Designing an antibody against a YlxR domain protein

The surface this antibody covers, on a YlxR domain-containing protein from Bacillota, runs across strands, loops and neighbouring helices. It is rich in arginine and lysine, with methionines and other uncharged residues lying among them.

Target sequence: MKTKKVPMRMCLSCRTMKPKKDLIRIVLSQDNKVLMDLTGKKNGRGAYICDDLECFLKAKKSRNIERTFSVVNDDIIYNDLEEYINRKR

Starting antibody Fv: VH: EVQLVQSGAEVKKPGSSVKVSCKASGGIFSDQDFSWVRQAPGQGLEWMGVIFPLPDKANYAQKFQGRVTITADESTSTAYMELSSLRSEDTAVYYCARATPNFTYLDSWGQGTLVTVSS VL: NFMLTQPHSVSESPGKTVTISCTRSSGSDDDNKVQWYQQRPGSAPTTVIYENNQRPSGVPDRFSGSIDSSSNSASLTISGLKTEDEADYYCQSQGDDGYELVFGGGTKLTVL

Modelled complex:
């Protein structure tokens, strides 16, 4: 009966709280690059997005990753996310 | 980059309410989330709640549930915290602060608003 | 939820090194991200460490953070102490519900 809650984080796109393990962590590194962080251990400011094509497409259309991290034009992260999300197909 | 400017100090009587404002400049307001944190004299920091301007939803610390209302007005880029049924224990400096998109930490703080509840 | 415990006060001489601890009462999540805030008298807090060991722009490299998973704790280390470092220091983690912020009780650093 010791209750251990699963850590929850909010998806950038759908703004829904999800278990952290069901989300993809994205980090802004010290050199201002936005990277996927599949281990949760990369250094940098972190944000999360669902492992879900709909949430990815919303993020790509709205460019919400760039707004979140205050960076300019990072198509690399969107390409990497798309490849990862589609790995299950 | 983001600057948070709060309303001025207030003196209130027990049983009344106070509404503190926090004007945000920089960035897109609806992309930012705001926490309210208070600090009684000589005491530590105490989280009160957060507002998500999109989709305009607030979450409160259980201690303040029923007494606090946190709101956001996108048209003026302003967040508000209203605390009702004031008691002398509510005398504190009230801070607004920008939470990161994932609420891991507060990266910009307002200057604080002293609210004094005098008996 | 869990609690974060800090020593009430620490003191050390200018030029020396001080370490402030922050111990989490429960939880075994390896993703235990800890932040550190500095609050000088009469001022709003400012961030000196985020995500365990990262420094915001403008924070001197004499401020460093670390985590020790075996003791469920984090540490703020300040080397080359200056009198301007005299302040209250708070650790913070995100609560398990994903919206709550949990603060430690604070540590008063005195530089003698």
């Amino acid at each position: 009966m010791k209750t251990k809650k699963v850590p929850m984080r909010m998806c950038l796109s759908c703004r829904t709280m999800k278990p952290k393990k069901d989300l993809i962590r994205i980090v802004l590194s010290q050199d201002n690059k936005v990277l996927m962080d599949l281990t949760g251990k990369k250094n940098g400011r972190g944000a999360y997005i669902c492992d879900d094509l709909e949430c990815f497409l919303k993020a790509k259309k709205s460019r919400n990753i760039e707004r979140t991290f205050s960076v300019v034009n990072d198509d690399i992260i969107y390409n990497d996310l798309e490849e990862y999300i589609n790995r299950k197909r | 980059e983001v600057q948070l400017v709060q309303s001025g100090a207030e003196v209130k009587k027990p049983g009344s309410s106070v509404k503190v404002s926090c004007k945000a400049s920089g960035g897109i307001f609806s992309d930012q989330d705001f926490s309210w944190v208070r600090q009684a004299p000589g005491q530590g920091l105490e989280w009160m709640g957060v507002i998500f301007p999109l989709p305009d939803k607030a979450n409160y610390a259980q201690k303040f549930q029923g007494r606090v209302t946190i709101t956001a007005d996108e048209s003026t880029s302003t967040a508000y915290m209203e605390l009702s049924s004031l008691r002398s224990e509510d005398t504190a400096v009230y801070y607004c602060a920008r939470a990161t998109p994932n609420f891991t930490y507060l990266d910009s703080w307002g200057q604080g608003t002293l609210v004094t509840v005098s008996s | 939820n869990f609690m974060l415990t800090q020593p009430h006060s620490v003191s050390e001489s200018p030029g020396k090194t001080v370490t402030i601890s922050c111990t989490r009462s429960s939880g075994s999540d390896d993703d235990n991200k800890v932040q550190w805030y500095q609050q000088r008298p009469g001022s709003a807090p400012t961030t000196v460490i985020y995500e365990n060991n990262q420094r915001p722009s403008g924070v001197p490299d004499r401020f460093s953070g670390s985590i020790d998973s075996s003791s469920n704790s984090a540490s703020l280390t300040i080397s080359g102490l200056k009198t301007e470092d005299e302040a209250d220091y708070y650790c913070q983690s995100q609560g398990d519900d994903g919206y709550e912020l949990v603060f430690g009780g604070g540590t008063k650093l005195t530089v003698l």

None of these antibodies has been made or assayed; all structures and outcomes are computed. Heavy-chain residues carry the prefix H:, light-chain residues L:, and target residues none. Numbering runs sequentially along each chain.

At the start, H:Asp31, H:Asp33 and L:Glu51 form salt bridges with Arg67, Arg15 and Arg25 respectively, while L:Asp29 and L:Asp31 pair with Lys20. H:Phe52 and H:Phe103 rest against Met10. Each mutant is built on, and compared with, the working design, meaning the best so far.

What happens with H:Asp31→Pro + H:Phe52→Leu + L:Tyr50→Arg + L:Glu51→Gln?

Prediction: The mutant is a poorer predicted binder, and the starting design stays. It has no reliable pose, so its new contacts are unknown. It gives up the acids that pair with Arg67 and Arg25 and a ring on Met10, and puts a positive charge where tyrosine meets Arg45. Any of these could contribute.

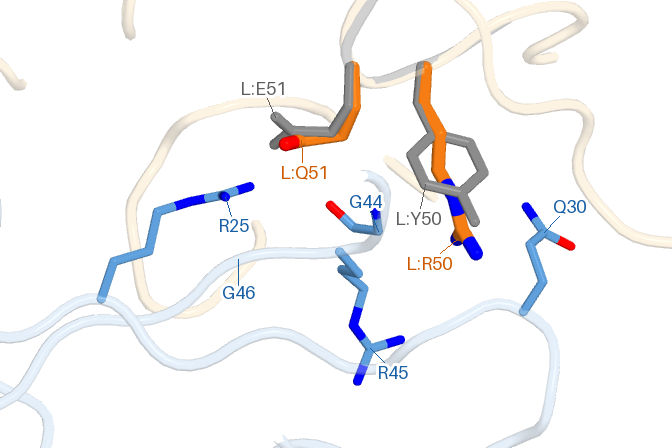
L:Glu51→Gln and L:Tyr50→Arg, overlaid on the starting pose near Arg25 and Arg45, with old side chains gray, new ones orange and target residues blue. Only one of the repeated predictions is pictured each time, with dashes for its possible hydrogen bonds; the discussion ignores those that don't recur across predictions.

How does L:Tyr99→Asn, in CDR-L3, fare?

Prediction: Predicted binding is stronger, and this becomes the working design. Tyrosine lies against Met17, whereas asparagine only grazes it. Elsewhere, H:Pro55 meets Arg15, H:Lys57 hydrogen-bonds to the Arg15 backbone, and L:Asp31 reaches Tyr48. The smaller side chain may let other loops settle closer.

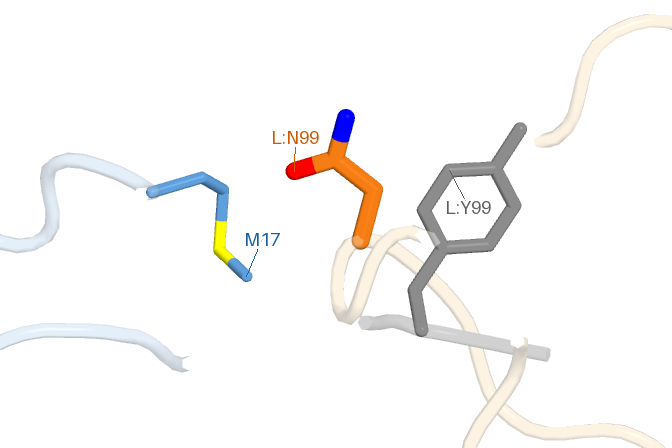
L:Tyr99→Asn beside Met17.

What does L:Gln54→Tyr do in CDR-L2?

Prediction: It is predicted to be harmless but no help, and is not kept. In the working design the glutamine has no lasting contact, while tyrosine lies against Arg45. Aromatic rings often pair well with arginine, but here that brings no evident gain.

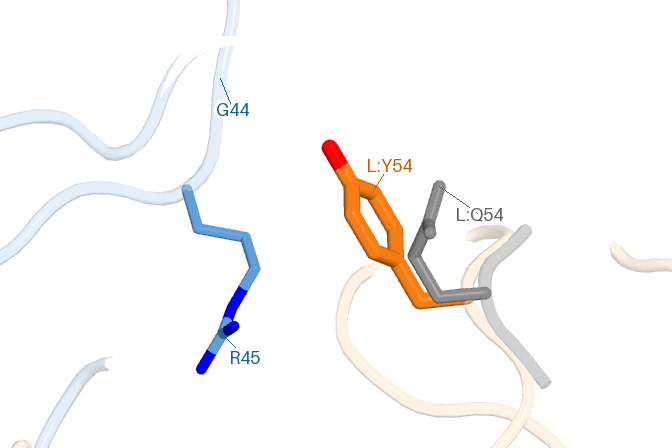
L:Gln54→Tyr with Gly44 and Arg45.

What follows from H:Pro55→Val in CDR-H2?

Prediction: Predicted binding is about the same, so proline stays. Both side chains rest on Arg15, and L:Asp29 picks up a contact with Pro7. One small nonpolar residue appears to stand in for another.

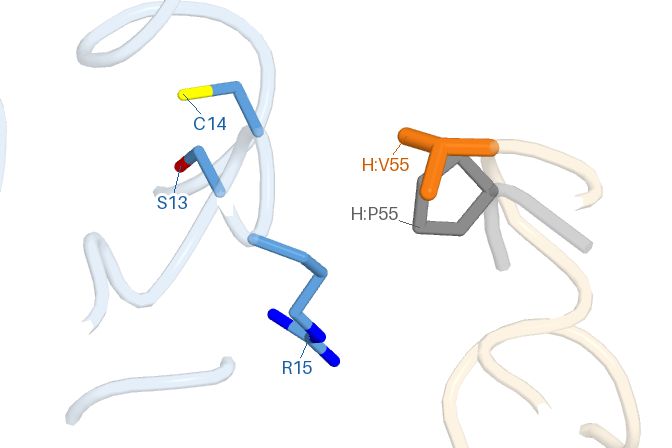
H:Pro55→Val near Ser13, Cys14 and Arg15.

How about H:Asp31→Phe + H:Leu54→Tyr, in CDR-H1 and CDR-H2?

Prediction: This mutant is predicted to bind worse and is set aside. Beforehand, the aspartate lies against Arg67 and the leucine skims Arg15; afterwards, the antibody cannot be placed with confidence. The rings may crowd this part of the interface, though neither can be blamed individually.

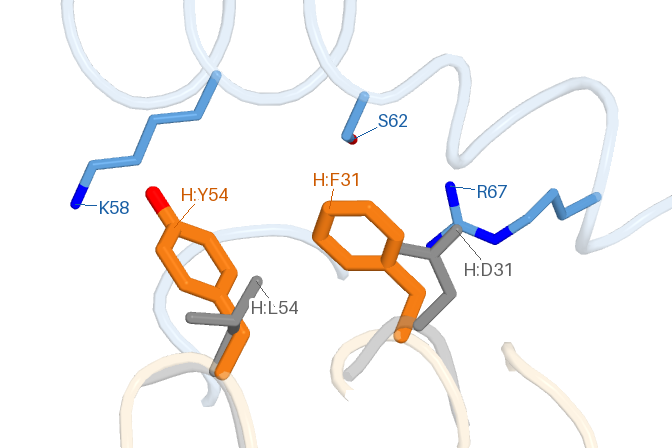
H:Asp31→Phe and H:Leu54→Tyr, overlaid on the earlier pose near Lys58, Ser62 and Arg67.

What is the effect of H:Asp31→Gln?

Prediction: The mutant is predicted to bind about as well, and aspartate is retained. Glutamine keeps the contact with Arg67 and adds a backbone hydrogen bond to it. A negative charge therefore seems dispensable here.

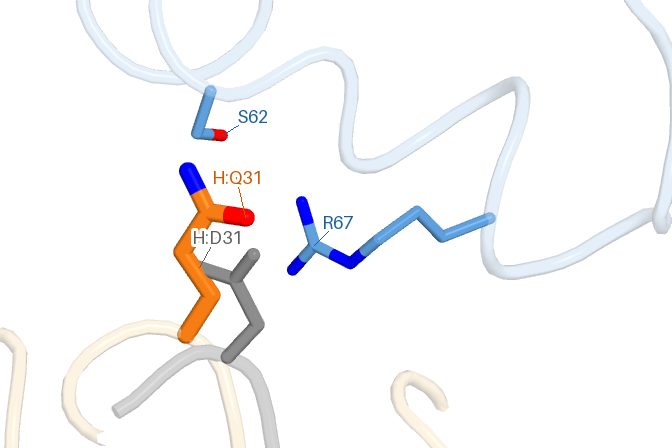
H:Asp31→Gln with Ser62 and Arg67.

And H:Asp31→Leu, at the same position?

Prediction: Leucine is predicted to diminish binding and is dropped. It makes a backbone hydrogen bond to Arg67, but rests on Ser62 instead of the arginine. Taken with the glutamine result, this suggests that the position suits a polar side chain able to stay against Arg67.

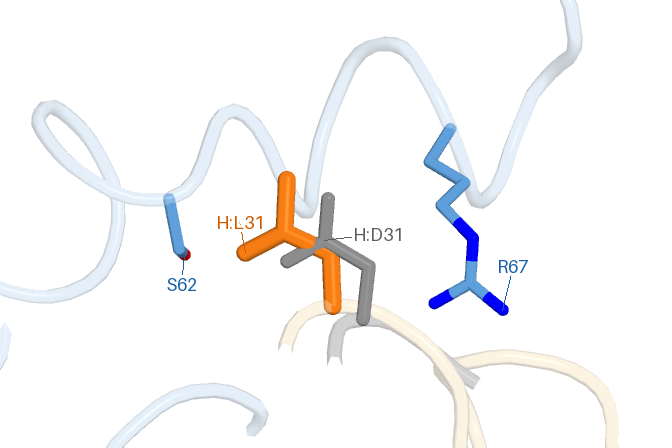
H:Asp31→Leu with Ser62 and Arg67.

What comes of L:Asp29→Leu + L:Glu51→Trp, in CDR-L1 and CDR-L2?

Prediction: Predicted binding is far weaker, and both acids stay. In the working design, L:Asp29 forms salt bridges with Arg9 and Lys20, and L:Glu51 with Arg45. The mutant has no dependable pose. Losing charge pairing on so basic a surface is a likely cause, although the bulk of tryptophan may also matter.

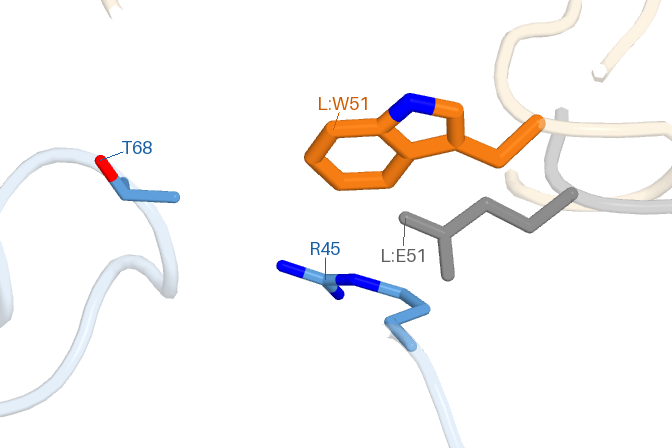
L:Glu51→Trp near Arg45 and Thr68.

How does H:Asn102→Tyr + L:Asn99→Ile, in CDR-H3 and CDR-L3, compare?

Prediction: It is an equally good predicted binder, more or less, and is not adopted. H:Asn102 touches Thr68 and hydrogen-bonds to the Gly46 backbone. Tyrosine bonds instead to the backbones of Met10 and Tyr48, and lies against Met10, Leu12, Ala47 and Thr68. L:Ile99 makes fuller contact with Met17.

However, H:Phe103 leaves Met10 for Arg45, Gly46 and Ala47, and H:Pro101 loses Thr68. The new contacts seem to be paid for with old ones.

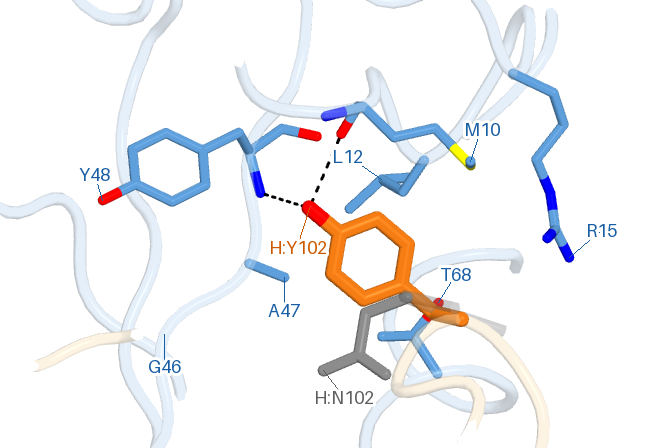
H:Asn102→Tyr among Met10, Leu12, Gly46, Ala47, Tyr48 and Thr68.

What happens with H:Leu54→Ser + L:Gln54→Tyr, in the second CDR of each chain?

Prediction: The pair is predicted to boost binding, and both are carried forward. Serine brushes Arg15, as leucine does, and also Lys58, while the tyrosine again gives its position a contact with Arg45. Since the tyrosine alone makes little difference, the serine probably matters, by itself or in combination. A small polar group may suit those charged neighbours better than leucine.

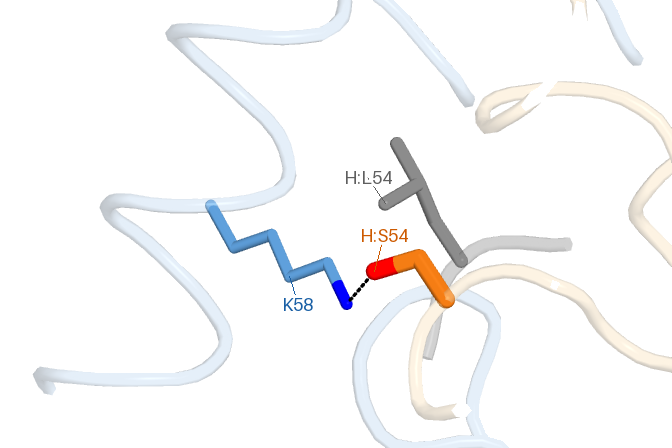
H:Leu54→Ser near Lys58.

What about H:Asn102→Pro + L:Asn32→Asp + L:Lys33→Tyr + L:Glu100→Ser?

Prediction: The result is a far poorer predicted binder, and it is discarded. In the working design, H:Asn102 rests on Thr68, L:Asn32 grazes Arg9, L:Lys33 sits near the like-charged Arg25, and L:Glu100 has no regular partner. The light-chain changes look reasonable on charge alone, yet no trustworthy pose emerges. Proline may distort CDR-H3, but its effect cannot be separated from the others.

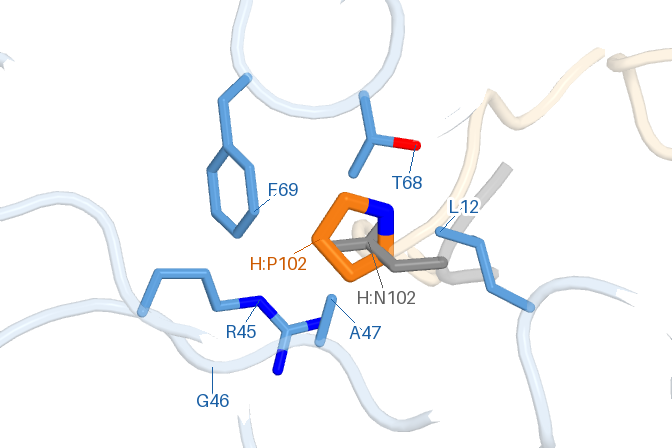
H:Asn102→Pro near Leu12, Gly46, Ala47 and Thr68.

What does shortening a CDR-L3 side chain with L:Gln94→Asn do?

Prediction: It is predicted to be helpful and joins the working design. By now the glutamine only just reaches Arg9, and asparagine has no stable contact at all. L:Tyr50 also loses its contact with Arg45. These contacts do not explain the gain.

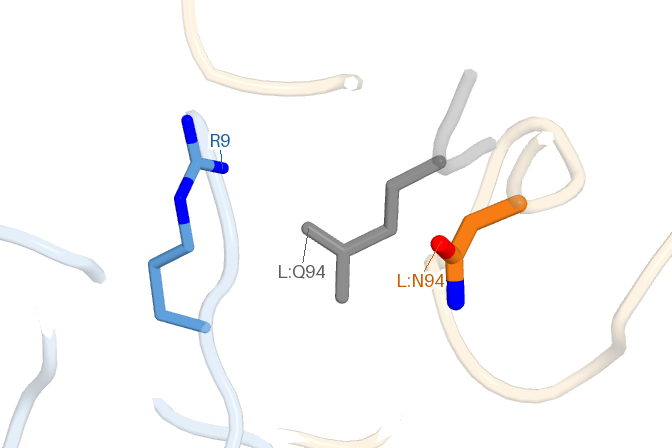
L:Gln94→Asn with Arg9.

How does L:Ser28→Thr, in CDR-L1, turn out?

Prediction: Predicted binding is essentially unchanged, and serine stays. Neither residue engages the target consistently, so the added methyl group presumably has little to act on.

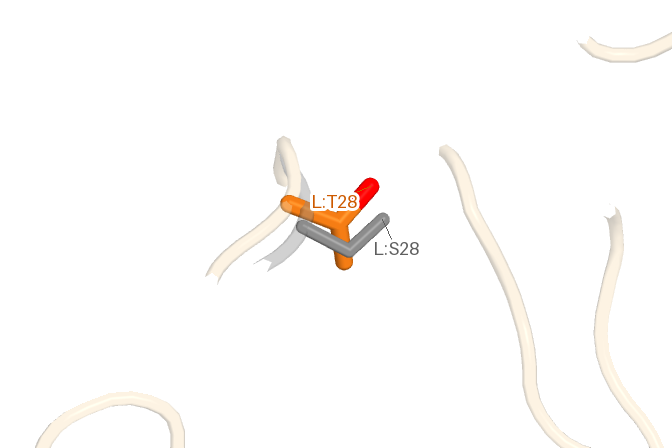
L:Ser28→Thr in close-up.

What is the effect of H:Tyr105→Trp in CDR-H3?

Prediction: The substitution is predicted to be harmless, with no gain to justify keeping it. Although the tyrosine touches Arg45 in the starting complex, it has no persistent contact in the working design, and the larger ring finds none either.

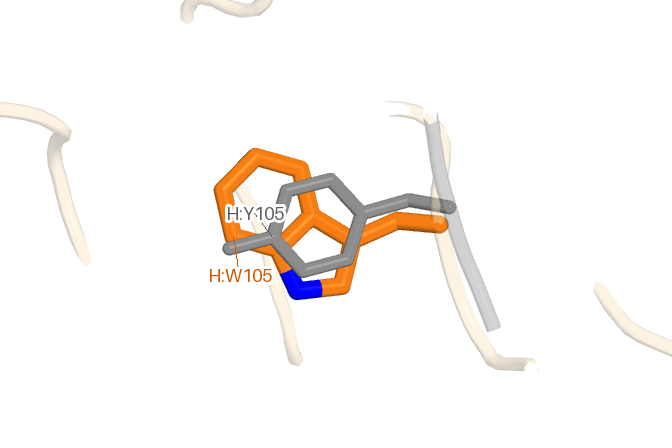
H:Tyr105→Trp in close-up.

What follows from H:Pro101→Leu + L:Asp31→Leu, in CDR-H3 and CDR-L1?

Prediction: The mutant is predicted to bind far worse and is rejected. H:Pro101 lies against Arg67 and Thr68 and makes a backbone hydrogen bond to Arg15; leucine merely skims Arg45, Thr68 and Phe69. Replacing L:Asp31 removes a salt bridge with Lys20 and a hydrogen bond to Tyr48, with nothing in their place.

The antibody shifts on the target, H:Asp31 gaining a salt bridge with Arg67 and H:Ser54 losing a hydrogen bond to Lys58. Either replaced residue, or both, may anchor the pose.

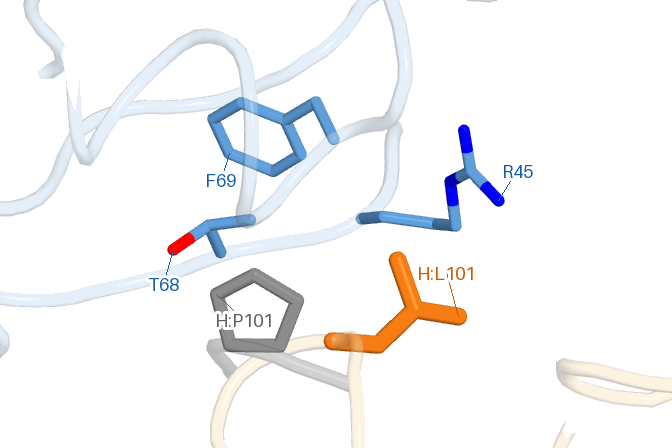
H:Pro101→Leu near Arg45, Thr68 and Phe69, with the two designs overlaid.

What comes of H:Pro55→Val + H:Ala99→Val + L:Asn53→Ser + L:Leu101→Trp?

Prediction: This is a better predicted binder, and all four substitutions are kept. H:Val55 holds proline's contact with Arg15 and extends to Cys14. The other positions, in CDR-H3, CDR-L2 and CDR-L3, have no settled target contact before or after. L:Tyr50 regains Arg45, while H:Ser54 loses its bond to Lys58 and L:Asp29 its salt bridge with Arg9.

H:Pro55→Val alone is neutral in an earlier design, so the others may help by shaping the loops, but none can be singled out.

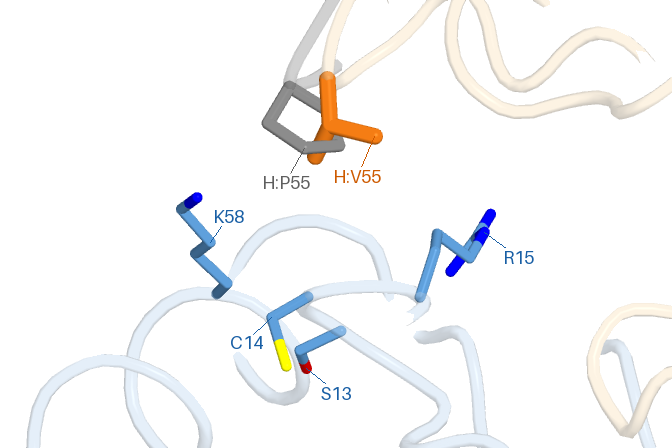
H:Pro55→Val with Ser13, Cys14, Arg15 and Lys58.

How does H:Ser54→Ala + H:Phe103→Gly + L:Tyr50→Asp + L:Asn99→Glu fare?

Prediction: The set is predicted to be very harmful and is not kept. Glycine in CDR-H3 hardly reaches Met10, which the phenylalanine ring covers. H:Ala54 and L:Glu99 lose their predecessors' faint contacts with Arg15 and Met17. L:Asp50 turns packing against Arg45 into a salt bridge, but L:Asp31 loses its bridge with Lys20. The missing ring is a plausible cause, and the added acids do not rescue the mutant.

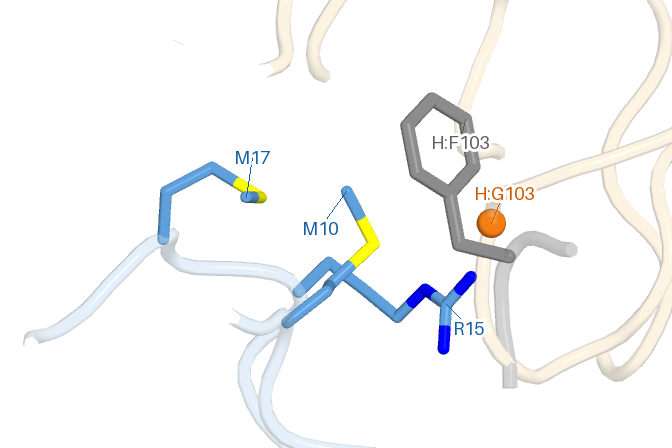
H:Phe103→Gly near Met10, Arg15 and Met17.

What happens with L:Ser28→Thr + L:Tyr50→Leu, in CDR-L1 and the framework?

Prediction: Predicted binding is stronger, and both substitutions are adopted. L:Thr28 still has no steady partner, and leucine takes over tyrosine's place against Arg45. Elsewhere, H:Asp31 gains a backbone hydrogen bond to Arg15, H:Pro101 reaches Asn64, and L:Asp29 recovers its salt bridge with Arg9. The threonine's earlier neutrality points toward leucine, whose smaller size may ease the fit, although the surrounding design differs.

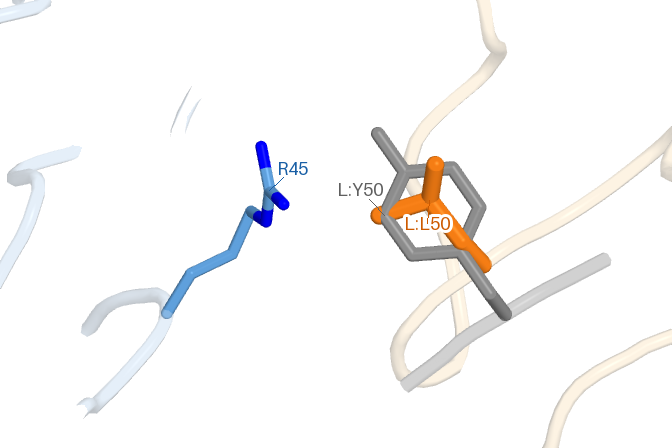
L:Tyr50→Leu beside Arg45.

This last mutant is the best overall. It has a confidently modelled interface and is predicted to bind far better than the start. It carries H:Leu54→Ser + H:Pro55→Val + H:Ala99→Val + L:Ser28→Thr + L:Tyr50→Leu + L:Asn53→Ser + L:Gln54→Tyr + L:Gln94→Asn + L:Tyr99→Asn + L:Leu101→Trp.

Final antibody Fv: VH: EVQLVQSGAEVKKPGSSVKVSCKASGGIFSDQDFSWVRQAPGQGLEWMGVIFPSVDKANYAQKFQGRVTITADESTSTAYMELSSLRSEDTAVYYCARVTPNFTYLDSWGQGTLVTVSS VL: NFMLTQPHSVSESPGKTVTISCTRSSGTDDDNKVQWYQQRPGSAPTTVILENSYRPSGVPDRFSGSIDSSSNSASLTISGLKTEDEADYYCQSNGDDGNEWVFGGGTKLTVL

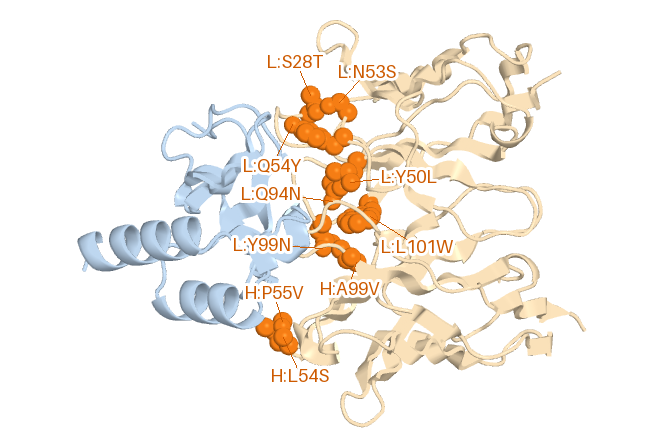
The final complex, with the target pale blue, the antibody pale orange and side chains that differ from the start as orange spheres.

For this target, the predictions favor acids placed against particular basic residues: H:Asp33 at Arg15, L:Asp29 at Arg9, L:Asp31 at Lys20 and Arg25, and L:Glu51 at Arg45. They also favor close packing among those charges. The rings of H:Phe52 and H:Phe103 cover Met10, H:Pro101 fits against Asn64, Arg67 and Thr68, and H:Val55 meets Cys14 and Arg15. L:Leu50 and L:Tyr54 lie against Arg45, while H:Asn102 and L:Asp96 hydrogen-bond to the target's backbone.

Around this core, the predictions prefer a polar residue at H:31 and small polar ones at H:54, L:94 and L:99. They disfavor leucine at H:31, and combinations that replace the paired light-chain acids with hydrophobic residues, remove H:Pro101 or H:Phe103, or put proline at H:102. Extra contacts alone do not ensure stronger predicted binding, so each substitution is best judged by what happens across the whole interface.